Client: Which surface of the target does this nanobody cover?

Consultant: The target is a DUF2188 domain-containing protein from Hyphomicrobiales. The nanobody covers its C-terminal helix, the adjoining strands and nearby loops. All the structures and outcomes here are computed, with each effect judged at a predicted interface rather than measured.

Client: The target sequence is: MVTVQSGRHTYYVVQSFSLADGGYVMDKPIEARSEEAALAAARRLAVTKAVTLAFSRAGDPATGEFDGAVLIFSNGELPEELAGALGV

The starting nanobody is: EVQLVESGGGLVQPGGSLTLSCAASGSTFSELVMAWYRQAPGKKRELVAGIGPGGGTRYMDSVKGRFTISRDNAKNSVYLQMNSLRAEDTAVYYCAAFELSPTGIVYYWGQGTLVTVSS

Predicted structure:
Amino acid sequence: MVTVQSGRHTYYVVQSFSLADGGYVMDKPIEARSEEAALAAARRLAVTKAVTLAFSRAGDPATGEFDGAVLIFSNGELPEELAGALGV
Amino acid sequence: EVQLVESGGGLVQPGGSLTLSCAASGSTFSELVMAWYRQAPGKKRELVAGIGPGGGTRYMDSVKGRFTISRDNAKNSVYLQMNSLRAEDTAVYYCAAFELSPTGIVYYWGQGTLVTVSS
């Protein structure tokens, strides 16, 4: 039996990128339990990864309504397609 | 899941104008980062223009002043107005979207629309 999560919840995502064949490859994202945990994981990954981002998304997974993403951590030069699409 | 459909490509003379459109479906459009990419034969795909959820824009240097990206959240659409077209603008143009989802970054791509600039 799967319990449906209700009410607002905040998700913390850590996304890193590795270098391969002269370009960036997006690693498997990490779900963190808190902002502090996301920052700690992102700082550790930044030691070895070309790019590391951490962000949060707060919202209601039952309805699919989420607030805009909030940047927690950024290190390294973003891949050009990502930077251009983000408008940075 | 987001589906993207491009339209508006075609054959145009140098100096001409063309408007590309991209209709999005299946998700909350206003939260997406939208972009146009292009790929000419034998070349790497390159970002042409991007527009964020808040309306901030970015352009590659060679199209600044000639191309304009815009979005209409009420119509779930993004547009690329291309003016003063040159032969070097010939490419397949792709609409792209991505979101910073609760489970990671997700990318979406359209099928592409061909733009040919030739006299």
């Amino acid at each position: 039996m799967v319990t449906v999560q209700s009410g607002r919840h905040t998700y913390y995502v850590v996304q890193s990128f590795s270098l391969a064949d002269g370009g960036y490859v997006m690693d498997k994202p990490i779900e963190a339990r808190s902002e502090e945990a996301a920052l700690a994981a992102a700082r550790r990954l930044a030691v070895t990864k070309a790019v590391t981002l951490a962000f949060s998304r707060a919202g209601d997974p039952a309805t699919g309504e989420f607030d805009g993403a909030v940047l927690i951590f950024s290190n390294g030069e973003l891949p050009e397609e990502l930077a251009g699409a983000l408008g940075v | 899941e987001v589906q993207l459909v491009e339209s508006g490509g075609g054959l145009v003379q140098p100096g001409g104008s063309l408007t590309l459109s991209c209709a999005a479906s299946g998700s909350t459009f206003s939260e997406l980062v939208m972009a146009w990419y292009r790929q000419a034969p034998g070349k790497k795909r390159e970002l042409v223009a991007g527009i964020g959820p808040g309306g901030g824009t970015r352009y590659m240097d060679s199209v600044k002043g000639r191309f304009t990206i815009s979005r209409d959240n009420a119509k779930n659409s993004v547009y690329l107005q291309m003016n003063s077209l040159r032969a070097e603008d010939t490419a397949v143009y792709y609409c792209a979207a991505f979101e910073l989802s609760p489970t990671g970054i997700v990318y979406y791509w359209g099928q592409g629309t061909l733009v040919t600039v030739s006299s």

How do they fit together?

Consultant: Numbering runs sequentially along each chain, without an antibody scheme. The binder's CDR3 lies across the strands, with Leu100 and Ile105 against target Phe55, while its framework and CDR2 meet the helix. Each step modifies the best design so far, called the template.

Client: What does p.Glu31His + p.Val33Gly do in CDR1?

Consultant: Predicted affinity is higher, and this becomes the template. Binder Glu31 forms a salt bridge with target Arg57, whereas His31 rests against target Asp67 and Gly68. Gly33 gives up most of valine's contact with target Ala85. Elsewhere, binder Glu99 pairs with Arg57, and binder Ile51 gains a backbone hydrogen bond to target Gly84. Removing valine may let the helix approach, but neither substitution is isolated.

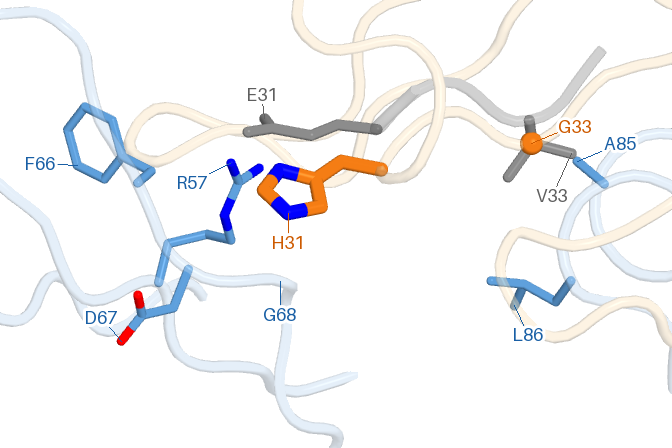
Substitutions p.Glu31His + p.Val33Gly, with old side chains gray, new ones orange and target residues, including Arg57, Asp67 and Ala85, blue. Here and below, any dashes link polar atoms that lie close in one sampled model; the text follows the consensus of the predictions, so the two can differ.

Client: What about p.Gly104Ala in CDR3?

Consultant: The modelled interface deteriorates sharply. Binder Gly104 lightly brushes target Val13, Gln15, Pro29 and Phe55, and with alanine no reliable pose emerges. Perhaps there is no room for a methyl group, or the loop needs a backbone shape that favors glycine.

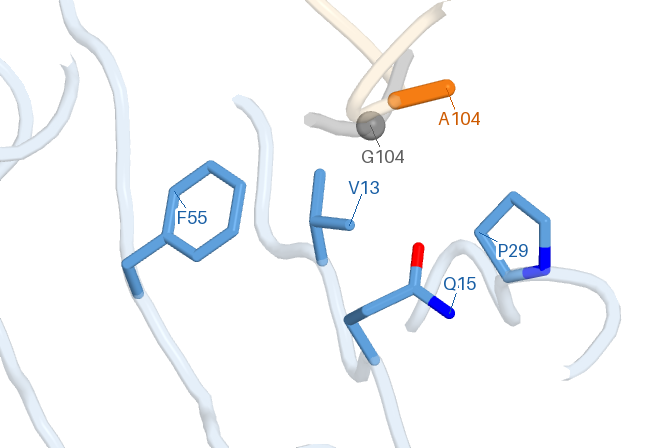
Substitution p.Gly104Ala beside target Val13, Gln15, Pro29 and Phe55.

Client: And p.Gly50Gln + p.Arg58Gly in CDR2?

Consultant: Predicted affinity is much lower. In the template, Gly50 skims target Gly84, while Arg58 lies against target Ala83 and Gly84 and hydrogen-bonds to the Val88 backbone. The variant cannot be placed with confidence. Crowding by glutamine and removal of arginine are both plausible causes.

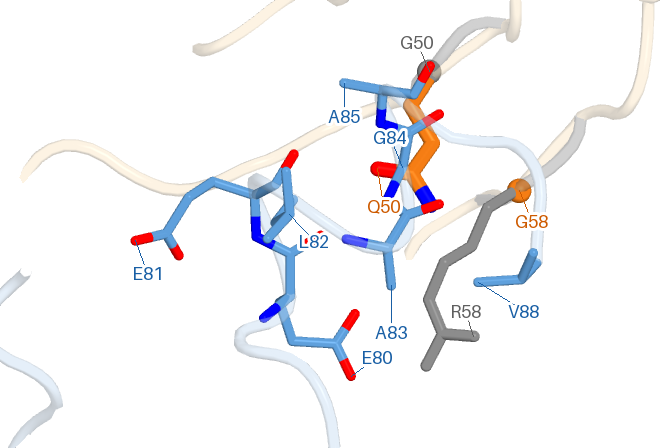
The p.Gly50Gln + p.Arg58Gly variant laid onto the template's pose, near target Ala83, Gly84 and Val88.

Client: How does p.Arg58Gln + p.Pro102Thr fare?

Consultant: Predicted affinity is essentially unchanged, and the template stays. Binder Gln58 still meets target Gly84 but loses Ala83 and the bond to Val88. In CDR3, Thr102 covers target Tyr11, Arg57 and Phe66, as proline does. Gains elsewhere, including a backbone hydrogen bond from binder Ile105 to target Gln15, may offset the losses.

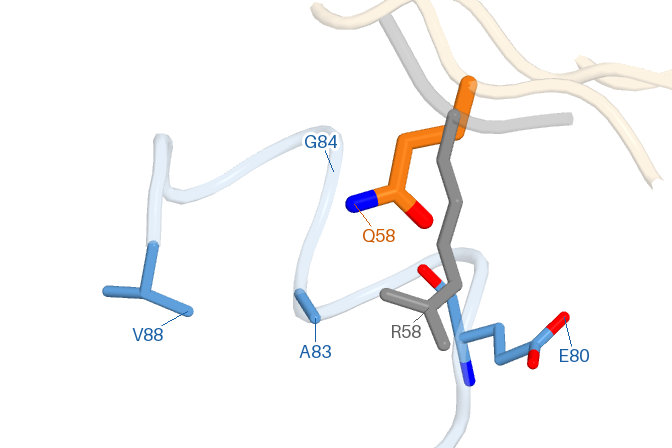
Substitution p.Arg58Gln near target Glu80, Ala83, Gly84 and Val88.

Client: What happens with p.His31Asn + p.Pro102Tyr + p.Tyr107Gly?

Consultant: The modelled interface deteriorates. Binder Asn31 loses histidine's contact with target Asp67 and Gly68, and Gly107 loses tyrosine's contact with target Glu81. Binder Tyr102 keeps target Tyr11 and Phe66 but trades Arg57 for Pro61. The two missing rings may matter, though this step cannot separate the causes.

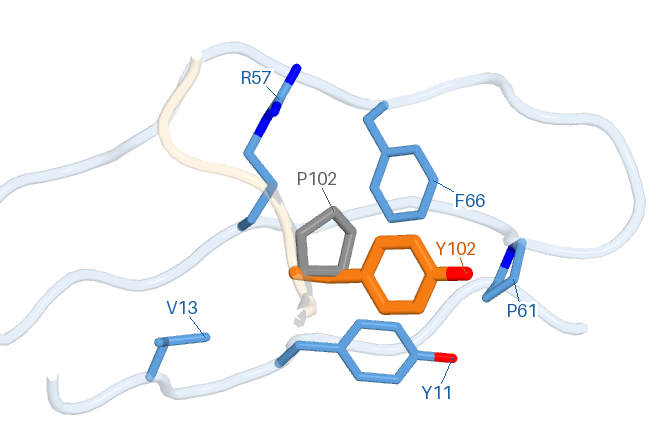
Substitution p.Pro102Tyr with target Tyr11, Arg57, Pro61 and Phe66.

Client: And p.Leu100Tyr in CDR3?

Consultant: The modelled interface improves, so Tyr100 enters the template. It preserves leucine's contacts with target Phe55 and Ala69 and its backbone hydrogen bond to Arg57. It also reaches target Leu86, touching it and hydrogen-bonding to its backbone. A longer ring tipped with a hydroxyl seems to suit a nonpolar patch with a polar edge, even though binder Glu99 loses its salt bridge.

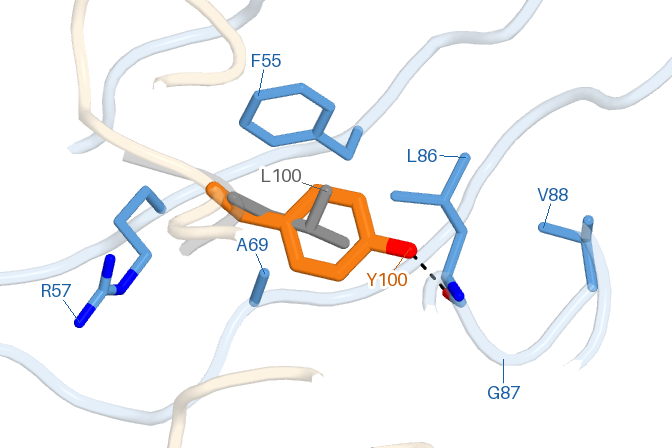
Substitution p.Leu100Tyr among target Phe55, Arg57, Ala69 and Leu86.

Client: What does p.His31Asn do alone?

Consultant: Predicted affinity is lower. In this template, His31 lies against target Asp67 and Gly68 and hydrogen-bonds to target Arg57 and the Gly68 backbone. Asparagine only grazes that area. Although also polar, it probably lacks the reach and flat surface of the ring.

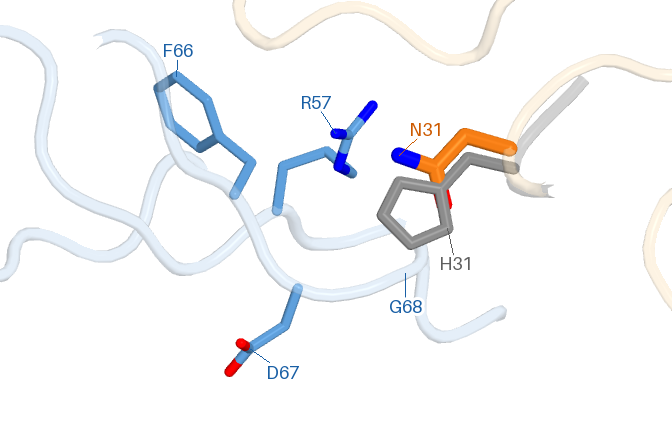
Substitution p.His31Asn beside target Arg57, Phe66, Asp67 and Gly68.

Client: How about p.Tyr59Arg + p.Ile105Leu?

Consultant: This step lowers predicted affinity. Binder Tyr59 faintly contacts target Glu80 and Glu81, while Arg59 finds no steady partner despite its complementary charge. The salt bridge from binder Lys64 to Glu80 also disappears. Binder Leu105 keeps target Gln15, Met26 and Phe55, but exchanges Leu86 for Phe17 and loses the backbone bond to Gln15. Either substitution could be responsible.

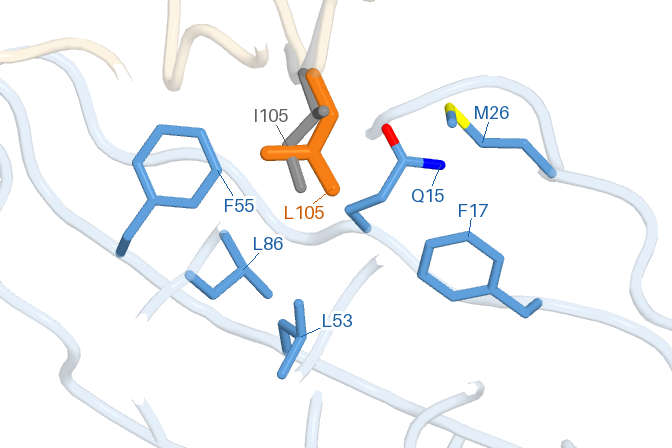
Substitution p.Ile105Leu among target Gln15, Phe17, Met26 and Phe55.

Client: What follows from p.His31Ser + p.Tyr100Leu + p.Pro102Ser?

Consultant: The modelled interface deteriorates greatly. Binder Ser31 loses histidine's hydrogen bonds and close contacts, Leu100 no longer reaches target Leu86, and Ser102 keeps target Tyr11 but releases Arg57 and Phe66. Shrinking these side chains together probably leaves too little contact around Arg57.

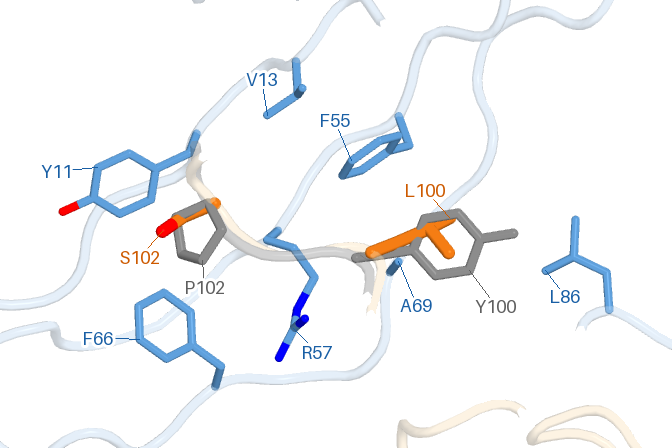
Substitutions p.Tyr100Leu + p.Pro102Ser with target Tyr11, Phe55, Arg57, Phe66 and Leu86.

Client: And p.Arg58His?

Consultant: Predicted affinity is far lower. Here binder Arg58 contacts target Glu80 and Gly84 and bonds to the Val88 backbone, whereas histidine meets only Ala83 and Gly84. Binder Lys64 also loses its salt bridge, and binder Leu47 leaves target Leu82. Since the glutamine variant loses the Val88 bond at no evident cost, that bond is an incomplete explanation. A rigid ring may fit here less well than a flexible chain.

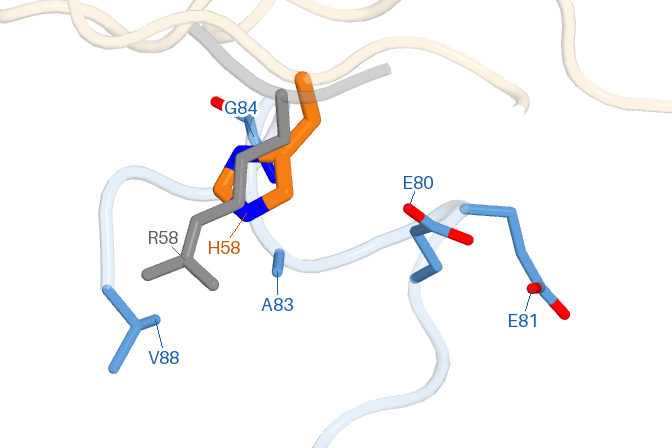
Substitution p.Arg58His near target Glu80, Ala83, Gly84 and Val88.

Client: What about p.Gly33Tyr + p.Ile51Glu + p.Arg58His?

Consultant: There is a large deterioration in the modelled interface. Binder Tyr33 presses against target Glu81, Gly84 and Ala85, but the pose shifts. Neither Glu51 nor His58 holds a steady contact, and binder His31 loses its hold on target Arg57, Asp67 and Gly68. Tyrosine's bulk may displace the binder, though His58 is already costly alone.

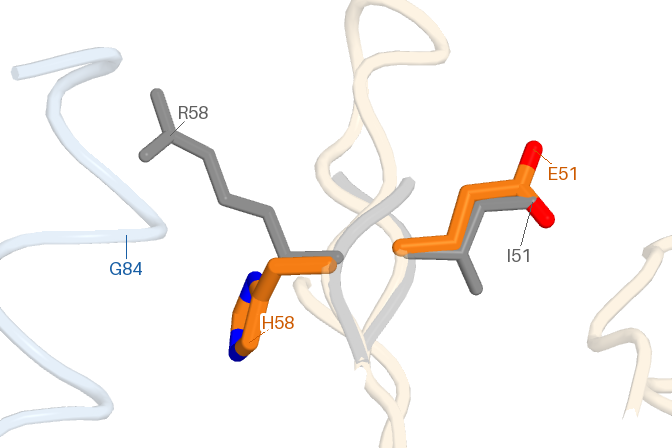
Substitutions p.Ile51Glu + p.Arg58His near target Gly84, with the old binder laid onto the new pose.

Client: How does p.Phe98Val + p.Tyr100Leu + p.Ser101Thr fare in CDR3?

Consultant: Predicted affinity is higher, and all three pass into the template. Binder Val98 keeps target Ala85 but gives up phenylalanine's contacts with Leu82 and Leu86. Binder Leu100 also releases Leu86, and Thr101, like serine, hardly meets the target. The gains lie elsewhere: binder Met34 forms a backbone hydrogen bond with Ala85, binder Ala35 rests against that residue, and framework Tyr37 bonds to the target's Glu81 backbone. Less bulk may let the helix settle differently, but the credit belongs to the combination.

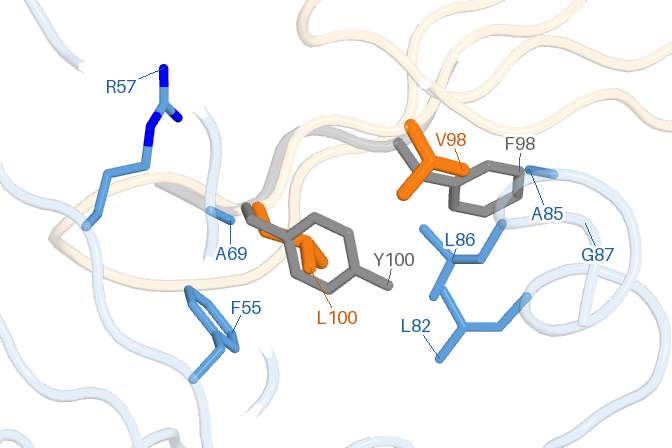
Substitutions p.Phe98Val + p.Tyr100Leu with target Phe55, Leu82, Ala85 and Leu86.

Client: What does p.Gly50Asn + p.Ile51Leu do?

Consultant: The modelled interface deteriorates. Binder Asn50 gains a hydrogen bond to the target's Glu80 backbone, while Leu51 loses isoleucine's light touch on the helix. However, binder His31 and Met34 lose their hydrogen bonds to the target. The new local bond may come at the expense of the wider fit.

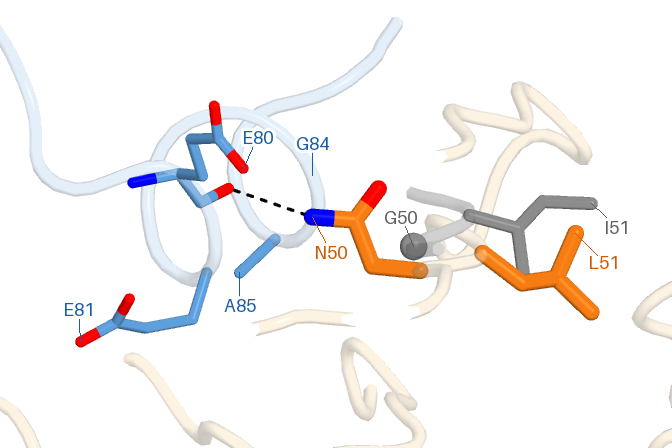
Substitutions p.Gly50Asn + p.Ile51Leu beside target Glu80, Glu81, Gly84 and Ala85.

Client: And p.Tyr107Glu in CDR3?

Consultant: Predicted affinity is lower. Binder Tyr107 lies against target Met26 and Glu81, and glutamate holds neither. It removes a broad surface suited to methionine and brings a negative charge that Glu81 probably repels.

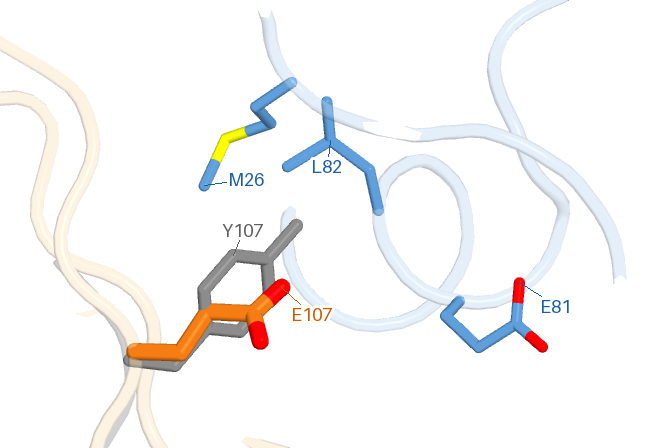
Substitution p.Tyr107Glu near target Met26, Glu81 and Leu82.

Client: What happens with p.Ile105Arg?

Consultant: The modelled interface deteriorates severely. Binder Ile105 nestles among target Gln15, Met26, Phe55 and Leu82, and the arginine variant has no dependable pose. This largely hydrophobic site probably cannot accommodate a long, charged side chain.

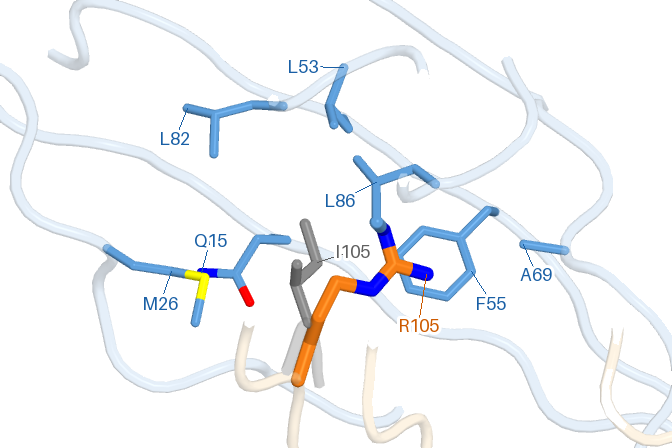
Substitution p.Ile105Arg with target Gln15, Met26, Phe55 and Leu82.

Client: How about p.Thr101Val + p.Thr103Ile?

Consultant: This step gives much lower predicted affinity. Both CDR3 threonines only skim the target. Binder Val101 makes a backbone bond to target Arg57, and Ile103 contacts target Tyr11, Val13 and Glu31. Yet the pose moves, and the binder's His31 loses its hydrogen bonds. The new contacts may draw the binder out of a better arrangement.

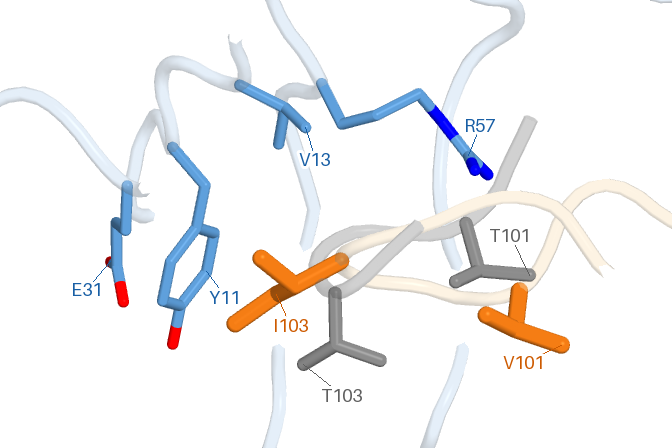
Substitutions p.Thr101Val + p.Thr103Ile beside target Tyr11, Val13, Glu31 and Arg57.

Client: And p.Ile51Leu + p.Pro102Glu + p.Gly104Lys?

Consultant: Predicted affinity is far lower. Binder Leu51 stays at the fringe of the helix, but Glu102 loses proline's close fit against target Tyr11, Arg57 and Phe66. Binder Lys104 merely brushes target Met26. Charge may suit the aromatic patch poorly, and the alanine result suggests that replacing Gly104 is costly in itself.

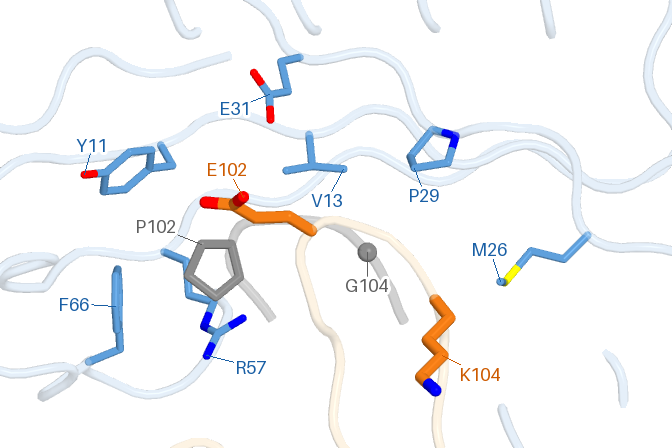
Substitutions p.Pro102Glu + p.Gly104Lys with target Tyr11, Met26, Arg57 and Phe66.

Client: What does p.Pro53Leu + p.Leu100Asp + p.Gly104Leu do?

Consultant: The modelled interface deteriorates drastically, and no trustworthy pose emerges. In the template, Pro53 of CDR2 scarcely meets target Leu86, while Leu100 covers target Phe55 and Ala69. Aspartate would put charge on that nonpolar patch, and Gly104 is again replaced. Either could disrupt the fit, but their effects are not separable.

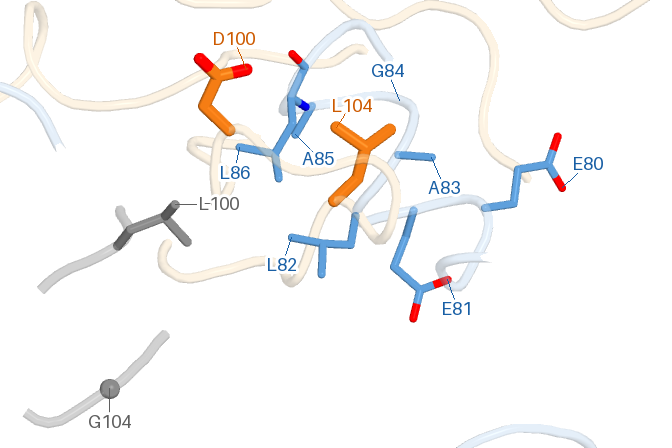
Substitutions p.Leu100Asp + p.Gly104Leu, with the variant laid onto the template's pose and target Glu80 through Leu86 drawn.

Client: Which design is best overall?

Consultant: The one carrying p.Glu31His + p.Val33Gly + p.Phe98Val + p.Ser101Thr, with position 100 back at leucine. Its predicted affinity is far higher than the starting design's, and its interface is modelled with confidence.

Its sequence is: EVQLVESGGGLVQPGGSLTLSCAASGSTFSHLGMAWYRQAPGKKRELVAGIGPGGGTRYMDSVKGRFTISRDNAKNSVYLQMNSLRAEDTAVYYCAAVELTPTGIVYYWGQGTLVTVSS

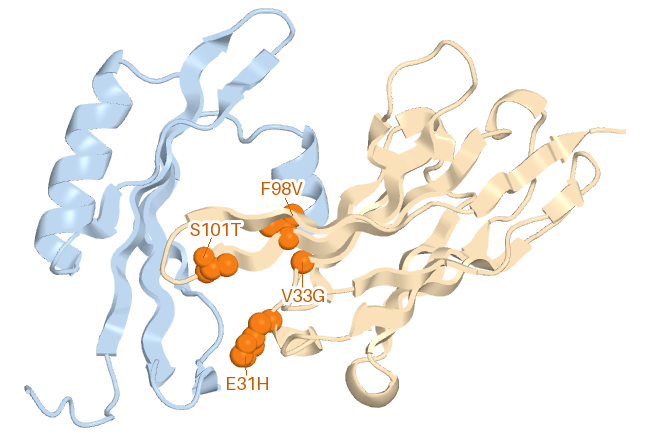
The whole final complex, with the target pale blue, the binder pale orange and side chains that differ from the start as orange spheres.

Client: So what does this target want from a binder?

Consultant: Over the strands, the predictions favor a largely hydrophobic CDR3: leucine or tyrosine at 100 and isoleucine at 105 against target Phe55, a compact residue such as proline at 102 against target Tyr11 and Phe66, and tyrosine at 107 beside target Met26. They favor glycine at binder position 104, and histidine at 31 to bond with target Arg57 and Gly68.

Along the helix, they favor small binder residues, with Gly33, Gly50 and Val98 each supported only by combined substitutions. Binder Met34 and Tyr37 bond to the target backbone there, and position 58 appears to suit a flexible polar chain, arginine or possibly glutamine.

The predictions argue against any enlargement of binder Gly104, histidine at 58, arginine at 105, glutamate at 107 and shorter polar residues at 31. Less directly, they disfavor acidic residues at 100 and 102, and added bulk that gains a local contact while pulling His31 away from its partners.